The target is the replication-associated protein of Mastrevirus.

Target sequence: MDGRGNQDERRPGTRIPSLYICGPTRTGKTTWARSLGRHNYWNGTIDFTTYDEHATYNVIDDIPFKFVPLWKQLIGCQSDFTVNPKYGKKKKIKGGIPSIILCNSDEDWMNSMSGQQKDYFEANCVTHYMYDGETFFARESSSH

Starting minibinder sequence: MTREELAELAEEIMADFPEDSDIYKLLQRMKETIETDPFFDPRGNKLLRSVFLDWLDQIREELR

A model of the two together, with the target as the first chain:
């Protein structure tokens, strides 16, 4: 009767939180995020026509919050949602996978969100803000 | 938390998902990264360890 969001009759059970990493450029964020397996990758814009139905997660790299369509579905692991591309046919997206969101410090999504959007974001994402000098490559620091 | 303990956490979480699910496959790749990445070291790369720990721990909390 009432919606519980992901109304999958097989009841996958629990949402998997997405991951948000905000930090400086040239710290290895993208290389690391893309190293975890088969994934959808979007930089600059979201393009659902390239969606890989076999991906195990998404990487949303350096896209301002206001330009990410269906961000709730992407970070909330929503299954079986429909998109309406501006220049294409409707497409059904399998979904049901978490997202890794990568932002540079000057494009932090939190600066663009309303209070309700922040509530949803915080309920569905684990966040990391990188300190100066931190890198994903450890030995050969790029912070110098 | 040591590299081995973190890999065990990933494996514990994997048990709650079907082996053919997308999430199981992602967790499996996380575990493999934890076990094999030459730059992953609890004493060396605090950021990488922290990211995996916080993400896996929250996944576990969502299963409770």
């Amino acid at each position: 009767m009432d919606g519980r969001g992901n109304q999958d009759e097989r009841r996958p059970g629990t949402r998997i939180p997405s991951l948000y990493i905000c930090g400086p450029t040239r710290t290895g964020k993208t290389t690391w995020a893309r190293s975890l397996g088969r994934h959808n990758y979007w930089n600059g814009t979201i393009d659902f026509t390239t969606y890989d139905e076999h991906a195990t997660y998404n990487v949303i790299d350096d896209i301002p919050f206001k330009f990410v369509p269906l961000w709730k579905q992407l970070i909330g692991c929503q299954s079986d949602f429909t998109v309406n591309p501006k220049y294409g046919k409707k497409k059904k997206i399998k979904g049901g996978i978490p997202s890794i969101i990568l932002c540079n410090s000057d494009e932090d999504w939190m600066n663009s969100m309303s209070g309700q959007q922040k509530d949803y974001f915080e309920a569905n994402c684990v966040t990391h803000y990188m300190y100066d000098g931190e890198t994903f490559f450890a030995r050969e620091s790029s912070s110098h | 938390m040591t590299r081995e303990e973190l890999a065990e956490l990933a494996e514990e979480i994997m048990a709650d998902f079907p082996e053919d699910s997308d999430i199981y496959k992602l967790l499996q790749r996380m575990k493999e990264t934890i076990e094999t990445d030459p730059f992953f070291d609890p004493r060396g790369n605090k950021l990488l360890r922290s990211v995996f720990l916080d993400w896996l721990d929250q996944i576990r909390e969502e299963l409770r």

Every structure and binding outcome here is a computed prediction, not a measurement.

## Round 1: D54Y

Q: Asp54, on the binder's third helix, rests against target His128 and hydrogen-bonds to it. Should D54Y be considered a gain-of-binding variant?

A: No, predicted binding falls far below that of the starting design, and no reliable complex emerges. The bulky ring probably cannot reproduce aspartate's close polar contact.

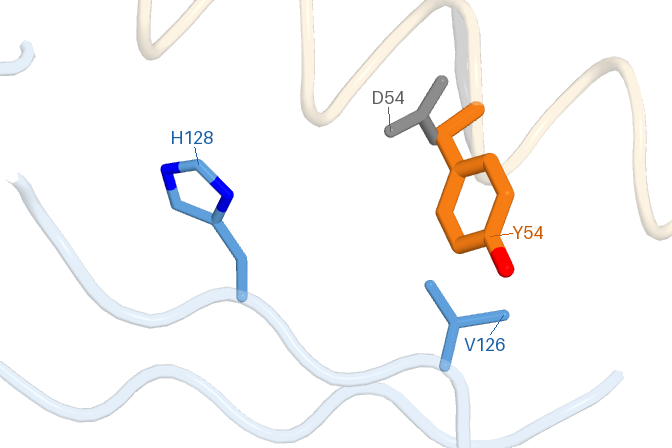
D54Y is shown with the old side chain in gray, the new one in orange, and target Val126 and His128 in blue. Dashes in these pictures mark polar contacts in a single prediction; a bond that most other predictions lack is treated as absent in the text.

## Round 2: W55Y

Q: Next door, binder Trp55 hydrogen-bonds to the backbone of target Pro17 and touches target Leu19, Pro98 and Ile100. What does W55Y do to binding?

A: It enhances predicted binding and becomes the current lead. Tyrosine keeps the hydrogen bond and lies against target Pro17, Ser18, Leu19 and Val126, so the smaller ring may fit this patch better. Elsewhere, binder Met30 and Glu62 gain contact with target Leu36 and Arg15 respectively, while binder Ile59 leaves target Ile16.

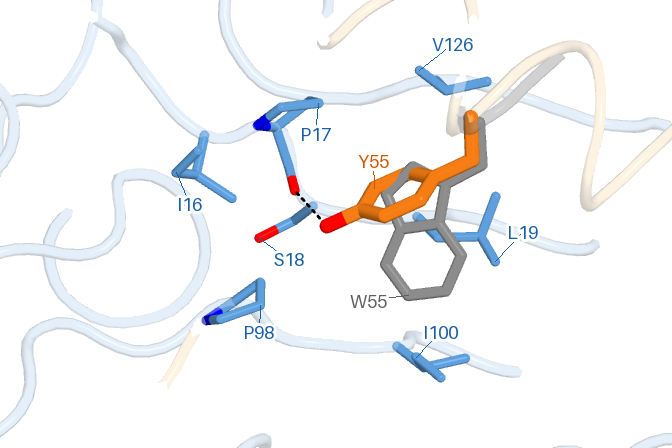
W55Y is shown among target Pro17, Ser18, Leu19, Pro98, Ile100 and Val126.

## Round 3: Y55I

Q: Binder Tyr55 now supplies both packing and a hydrogen bond at target Pro17. Could Y55I give a tighter hold?

A: No, the predicted hold is far looser, with no dependable binding mode. Isoleucine is hydrophobic but lacks the ring and the hydrogen-bond donor, and either loss could matter.

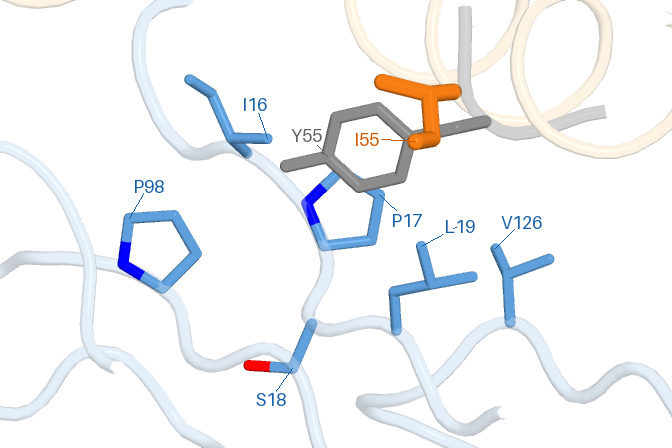
Y55I is shown near target Pro17, Ser18, Leu19 and Val126.

## Round 4: T33Q

Q: Thr33, on the binder's second helix, only grazes target Leu36. Does T33Q count as a gain in binding?

A: Yes, it gains predicted binding and joins W55Y in the current lead. Glutamine hydrogen-bonds to target Trp32 and Ser35, probably because its longer side chain reaches partners that threonine cannot.

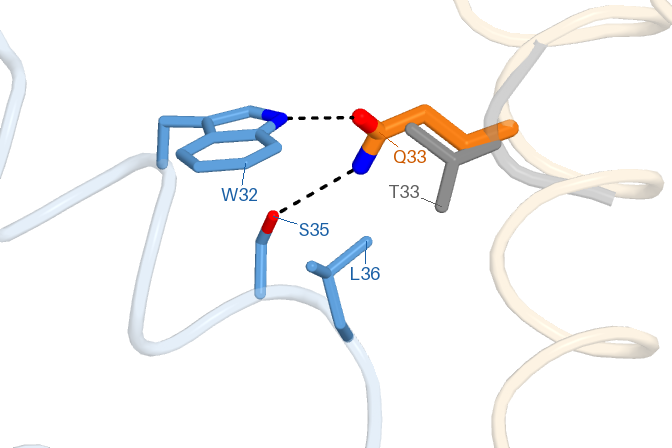
T33Q is shown beside target Trp32, Ser35 and Leu36.

## Round 5: F52W

Q: Phe52, on the binder's third helix, leans on target Trp32. How does F52W affect binding?

A: It severely impairs predicted binding. The new ring still meets target Trp32, but binder Asp54 loses its hydrogen bond and packing with target His128, and binder Leu26 leaves target Pro98. The added bulk may shift the binder, at a cost that new contact between binder Leu47 and target His128 cannot repay.

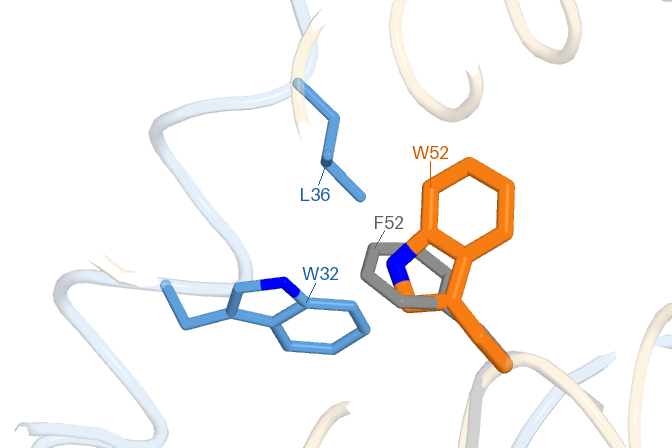
F52W is shown with target Trp32 and Leu36.

## Round 6: V51Y

Q: Val51, on the binder's third helix, nestles among target Leu19, Trp32, His128 and Phe136. Could V51Y tighten the hold?

A: No, the modelled hold is much looser, and the binder finds no convincing placement. Tyrosine is probably too large for this enclosed spot.

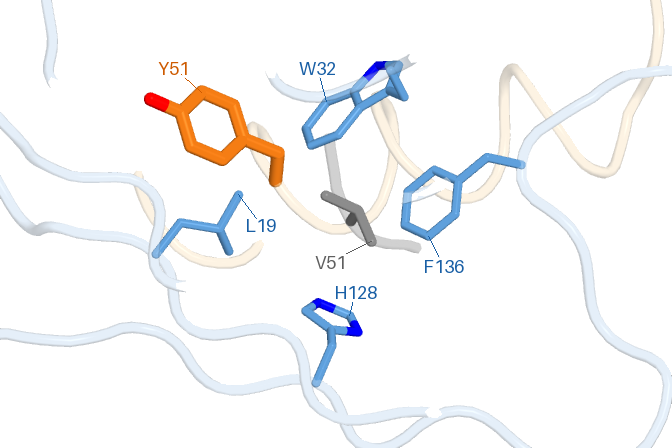
V51Y is laid onto the earlier design's pose, among target Leu19, Trp32, His128 and Phe136.

## Round 7: L26A

Q: Leu26, on the binder's second helix, sits against target Tyr57 and Pro98. Is L26A a gain-of-binding swap?

A: No, predicted binding drops sharply, leaving no trustworthy complex. Alanine's lone methyl group likely falls short of the surface that leucine covers.

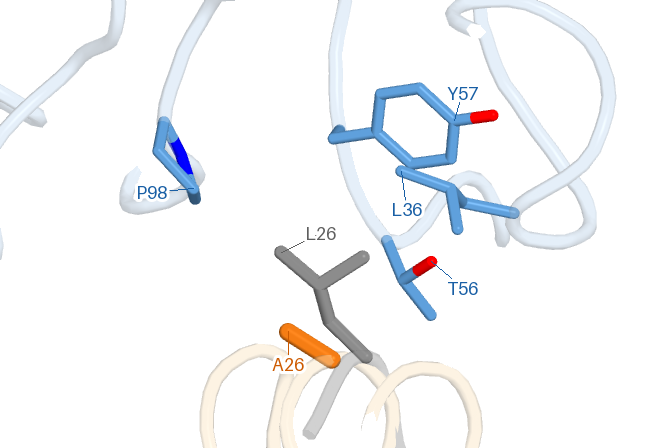
L26A is overlaid on the earlier pose, near target Tyr57 and Pro98.

## Round 8: V51N

Q: Binder Val51 fills the space between target Leu19, Trp32, His128 and Phe136. What does V51N, a modest change in size, do to binding?

A: It greatly impairs predicted binding, and the binder's position becomes uncertain. Burying an amide among mostly nonpolar groups probably costs hydrogen bonds to water without replacing them. Both size and polarity appear to matter here.

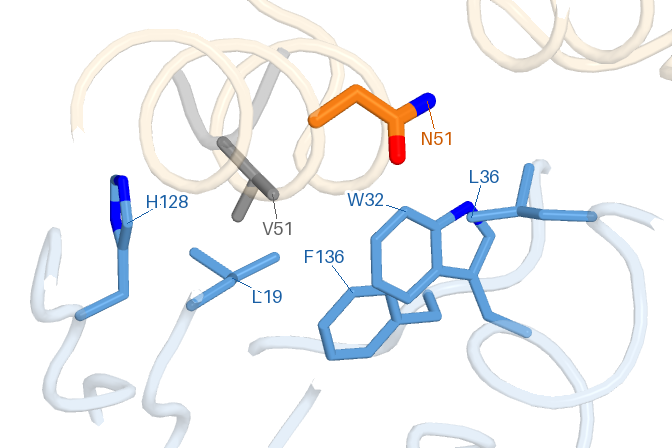
V51N is overlaid on the earlier pose, among target Leu19, Trp32, His128 and Phe136.

## Round 9: D16Q

Q: Asp16, on the binder's first helix, just brushes target Arg11. Could D16Q give a firmer grip?

A: No, the predicted grip stays similar, so the current lead stands. Glutamine finds no lasting partner on the target, and although packing shifts elsewhere, this position seems peripheral.

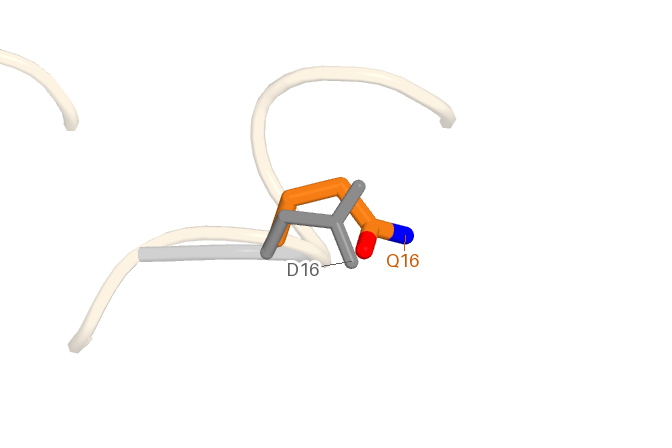
D16Q is shown with no target residue close enough to draw.

## Round 10: L26N

Q: Binder Leu26 offers a nonpolar surface to target Tyr57 and Pro98. Should L26N be considered a gain-of-binding variant?

A: No, it loses predicted binding. Asparagine hydrogen-bonds to the backbone and side chain of target Thr56, but leucine's contacts disappear, as does the salt bridge from binder Asp22 to target Lys94. The new bonds apparently cannot make up the difference.

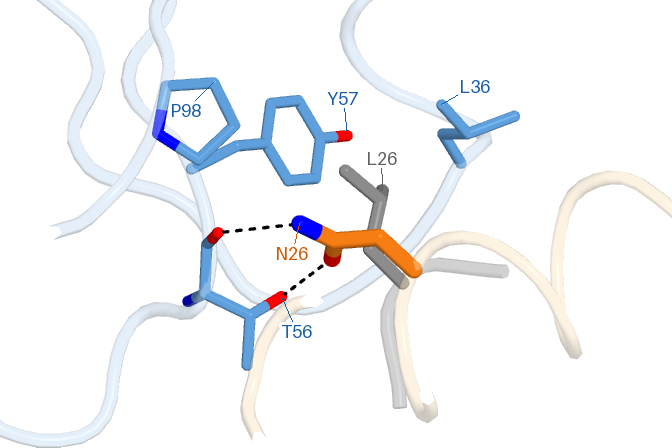
L26N is shown beside target Thr56, Tyr57 and Pro98.

## Round 11: P38I

Q: Pro38, in the loop between the binder's second and third helices, has only glancing contact with target Ala138. What does P38I do to binding?

A: It leaves predicted binding about unchanged and is not kept. Isoleucine makes no persistent target contact. Binder Gln33 gains a hydrogen bond to the backbone of target Ser35 while binder Asp54 loses its bond to target His128, changes that may offset each other.

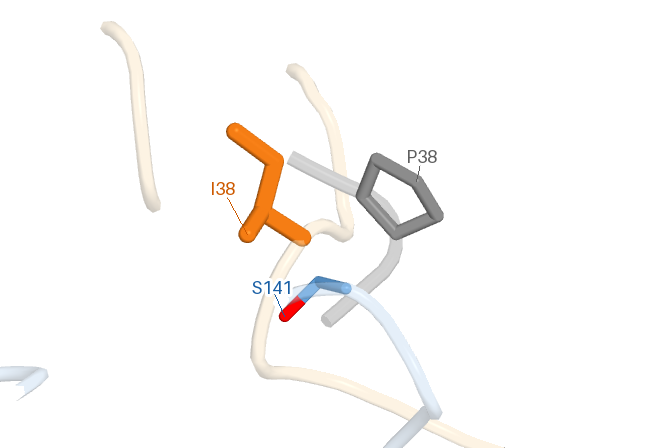
P38I is shown near target Ser141.

## Round 12: L26S

Q: Binder Leu26 reaches across to target Tyr57 and Pro98. Could L26S give a tighter hold?

A: No, the expected hold is far looser, with no well-defined complex. Serine is both short and polar, so it probably leaves the patch unfilled.

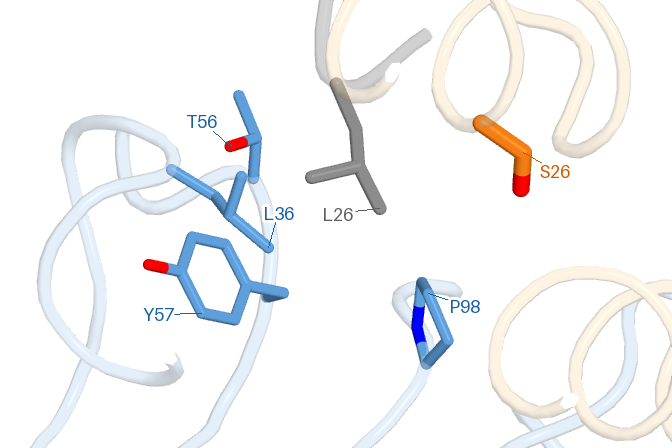
L26S is overlaid on the earlier pose, near target Thr56, Tyr57 and Pro98.

## Round 13: Q33A

Q: Binder Gln33 hydrogen-bonds to target Trp32 and Ser35. Is Q33A a gain-of-binding swap?

A: No, it loses predicted binding. Alanine only skims target Trp32 and Leu36, and the salt bridge to target Lys94 also goes. This supports the idea that glutamine helps through its reach and hydrogen bonds.

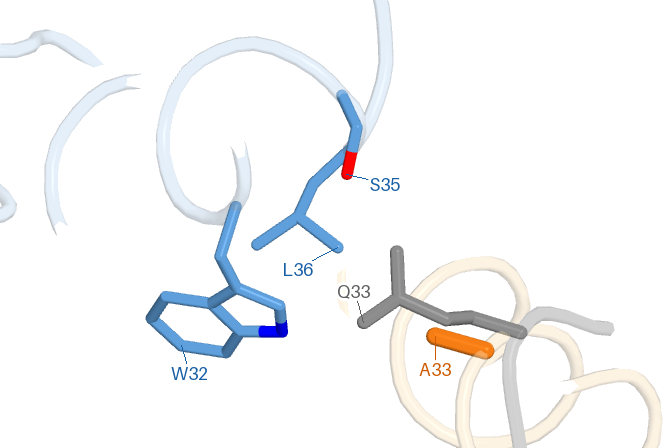
Q33A is shown with target Trp32, Ser35 and Leu36.

## Round 14: Y55M

Q: Binder Tyr55 bonds to the backbone of target Pro17 and contacts target Ser18, Leu19 and Val126. How does Y55M affect binding?

A: It badly impairs predicted binding, and no credible arrangement emerges. Flexible methionine fails as branched isoleucine does, suggesting that the site favors what tyrosine and tryptophan share: a ring bearing a hydrogen-bond donor.

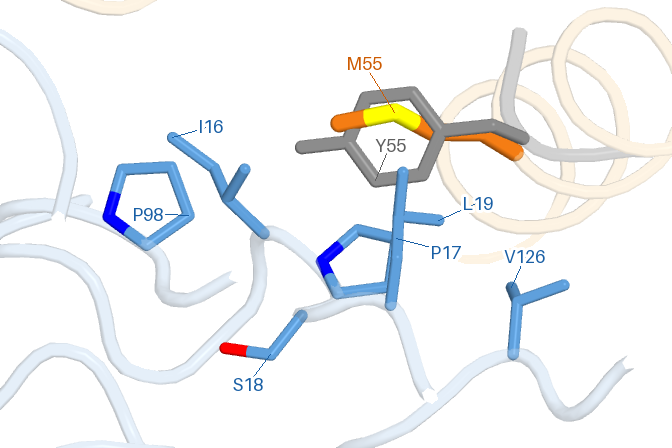
Y55M is shown among target Pro17, Ser18, Leu19 and Val126.

## Round 15: L26D

Q: Binder Leu26 presses against the rings of target Tyr57 and Pro98. Could L26D strengthen the hold?

A: No, the computed hold is much weaker, and the binder cannot be placed reliably. Aspartate resembles asparagine in shape but fares worse, which points to the cost of burying a charge.

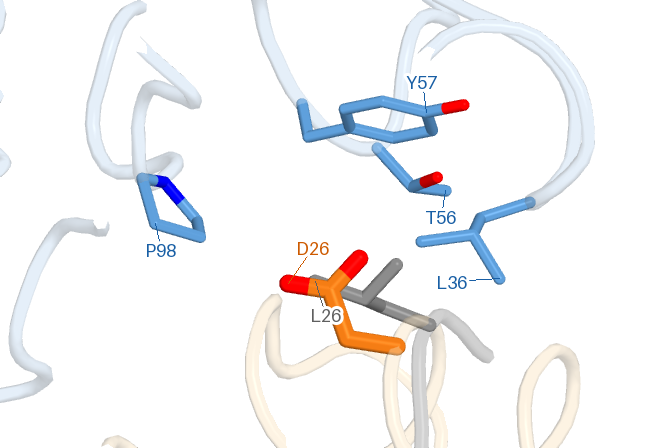
L26D is overlaid on the earlier pose, beside target Thr56, Tyr57 and Pro98.

## Round 16: S50A

Q: Ser50, on the binder's third helix, scarcely reaches target His128. Does S50A count as a gain in binding?

A: No, the predicted effect is neutral, and the current lead stays. Alanine makes the same faint contact, so the hydroxyl seems to contribute little.

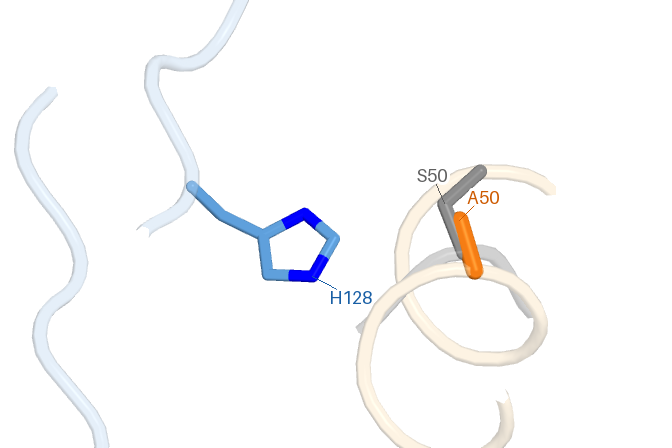
S50A is shown next to target His128.

## Round 17: L26E

Q: Binder Leu26 makes hydrophobic contact with target Tyr57 and Pro98. What does L26E do to binding?

A: It strongly impairs predicted binding, leaving no clear docking position. Glutamate is longer than aspartate, but its charge is presumably just as unwelcome.

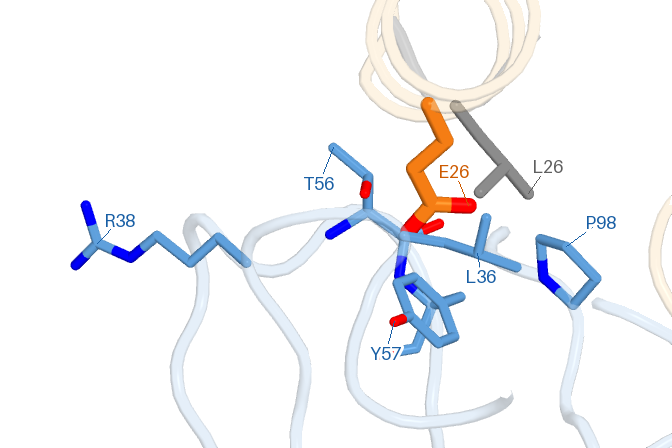
L26E is overlaid on the earlier pose, near target Arg38, Tyr57 and Pro98.

## Round 18: L63S

Q: Leu63, at the end of the binder's third helix, rests on target Thr14. Could L63S give a tighter hold?

A: No, the predicted hold is looser. Serine still touches target Thr14, so the contacts do not explain the loss. A smaller nonpolar surface or a less stable helix end might.

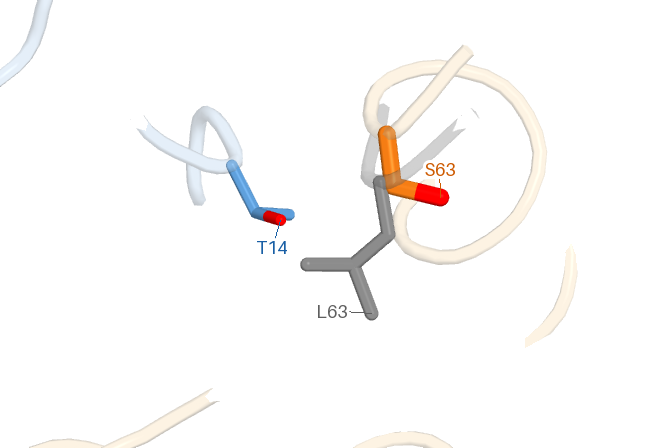
L63S is shown beside target Thr14.

## Round 19: L26I

Q: Binder Leu26 fits against target Tyr57 and Pro98. Should L26I, which preserves size and hydrophobicity, be considered a gain-of-binding variant?

A: No, it loses predicted binding. Isoleucine keeps both partners and adds target Thr56, but binder Asp22, Lys25 and Val51 lose their respective interactions with target Lys94, Thr56 and Trp32. Branching closer to the backbone may change how the helix sits.

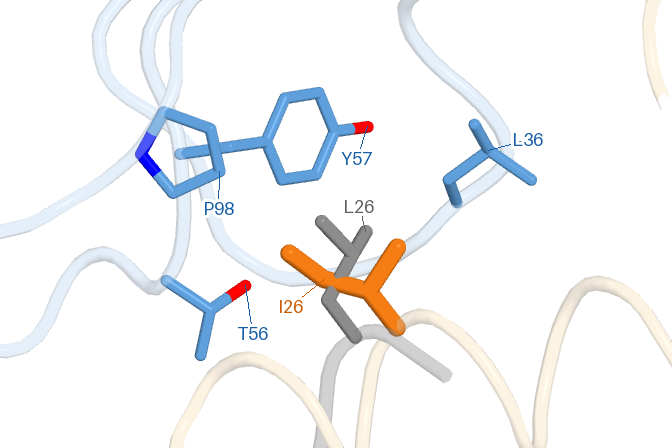
L26I is shown with target Thr56, Tyr57 and Pro98.

## What the target wants

The best design carries W55Y and T33Q, and its predicted binding is far better than that of the starting design.

Final sequence: MTREELAELAEEIMADFPEDSDIYKLLQRMKEQIETDPFFDPRGNKLLRSVFLDYLDQIREELR

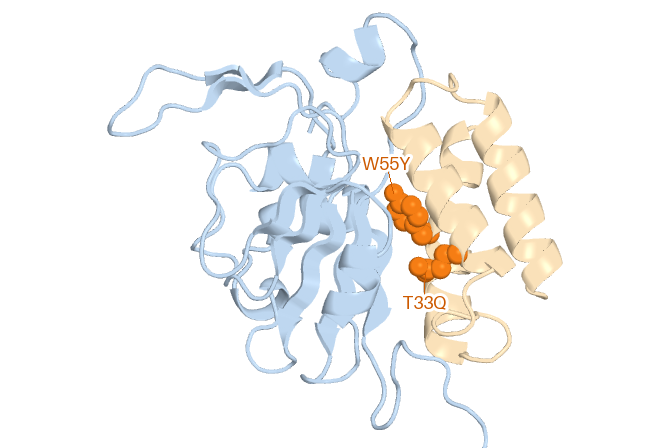
The final complex shows the target in pale blue and the binder in pale orange, with the changed side chains as orange spheres.

The predictions favor an interface carried by the binder's second and third helices. On the second, position 26 does best with leucine against target Tyr57 and Pro98, and position 33 with a long polar side chain, glutamine, that reaches target Trp32 and Ser35.

On the third, they favor a compact nonpolar Val51, phenylalanine over tryptophan at 52, and Asp54 paired with target His128. Position 55 appears to need an aromatic donor for the backbone of target Pro17, with tyrosine the best tried. Leucine is preferred to serine at 63.

The swaps tried at binder positions 16, 38 and 50 make little predicted difference. The predictions argue against extra bulk at 51, 52 and 54, a polar side chain at 51, and losing the ring at 55. At 26, they disfavor short, polar or charged side chains, and even a change in branching.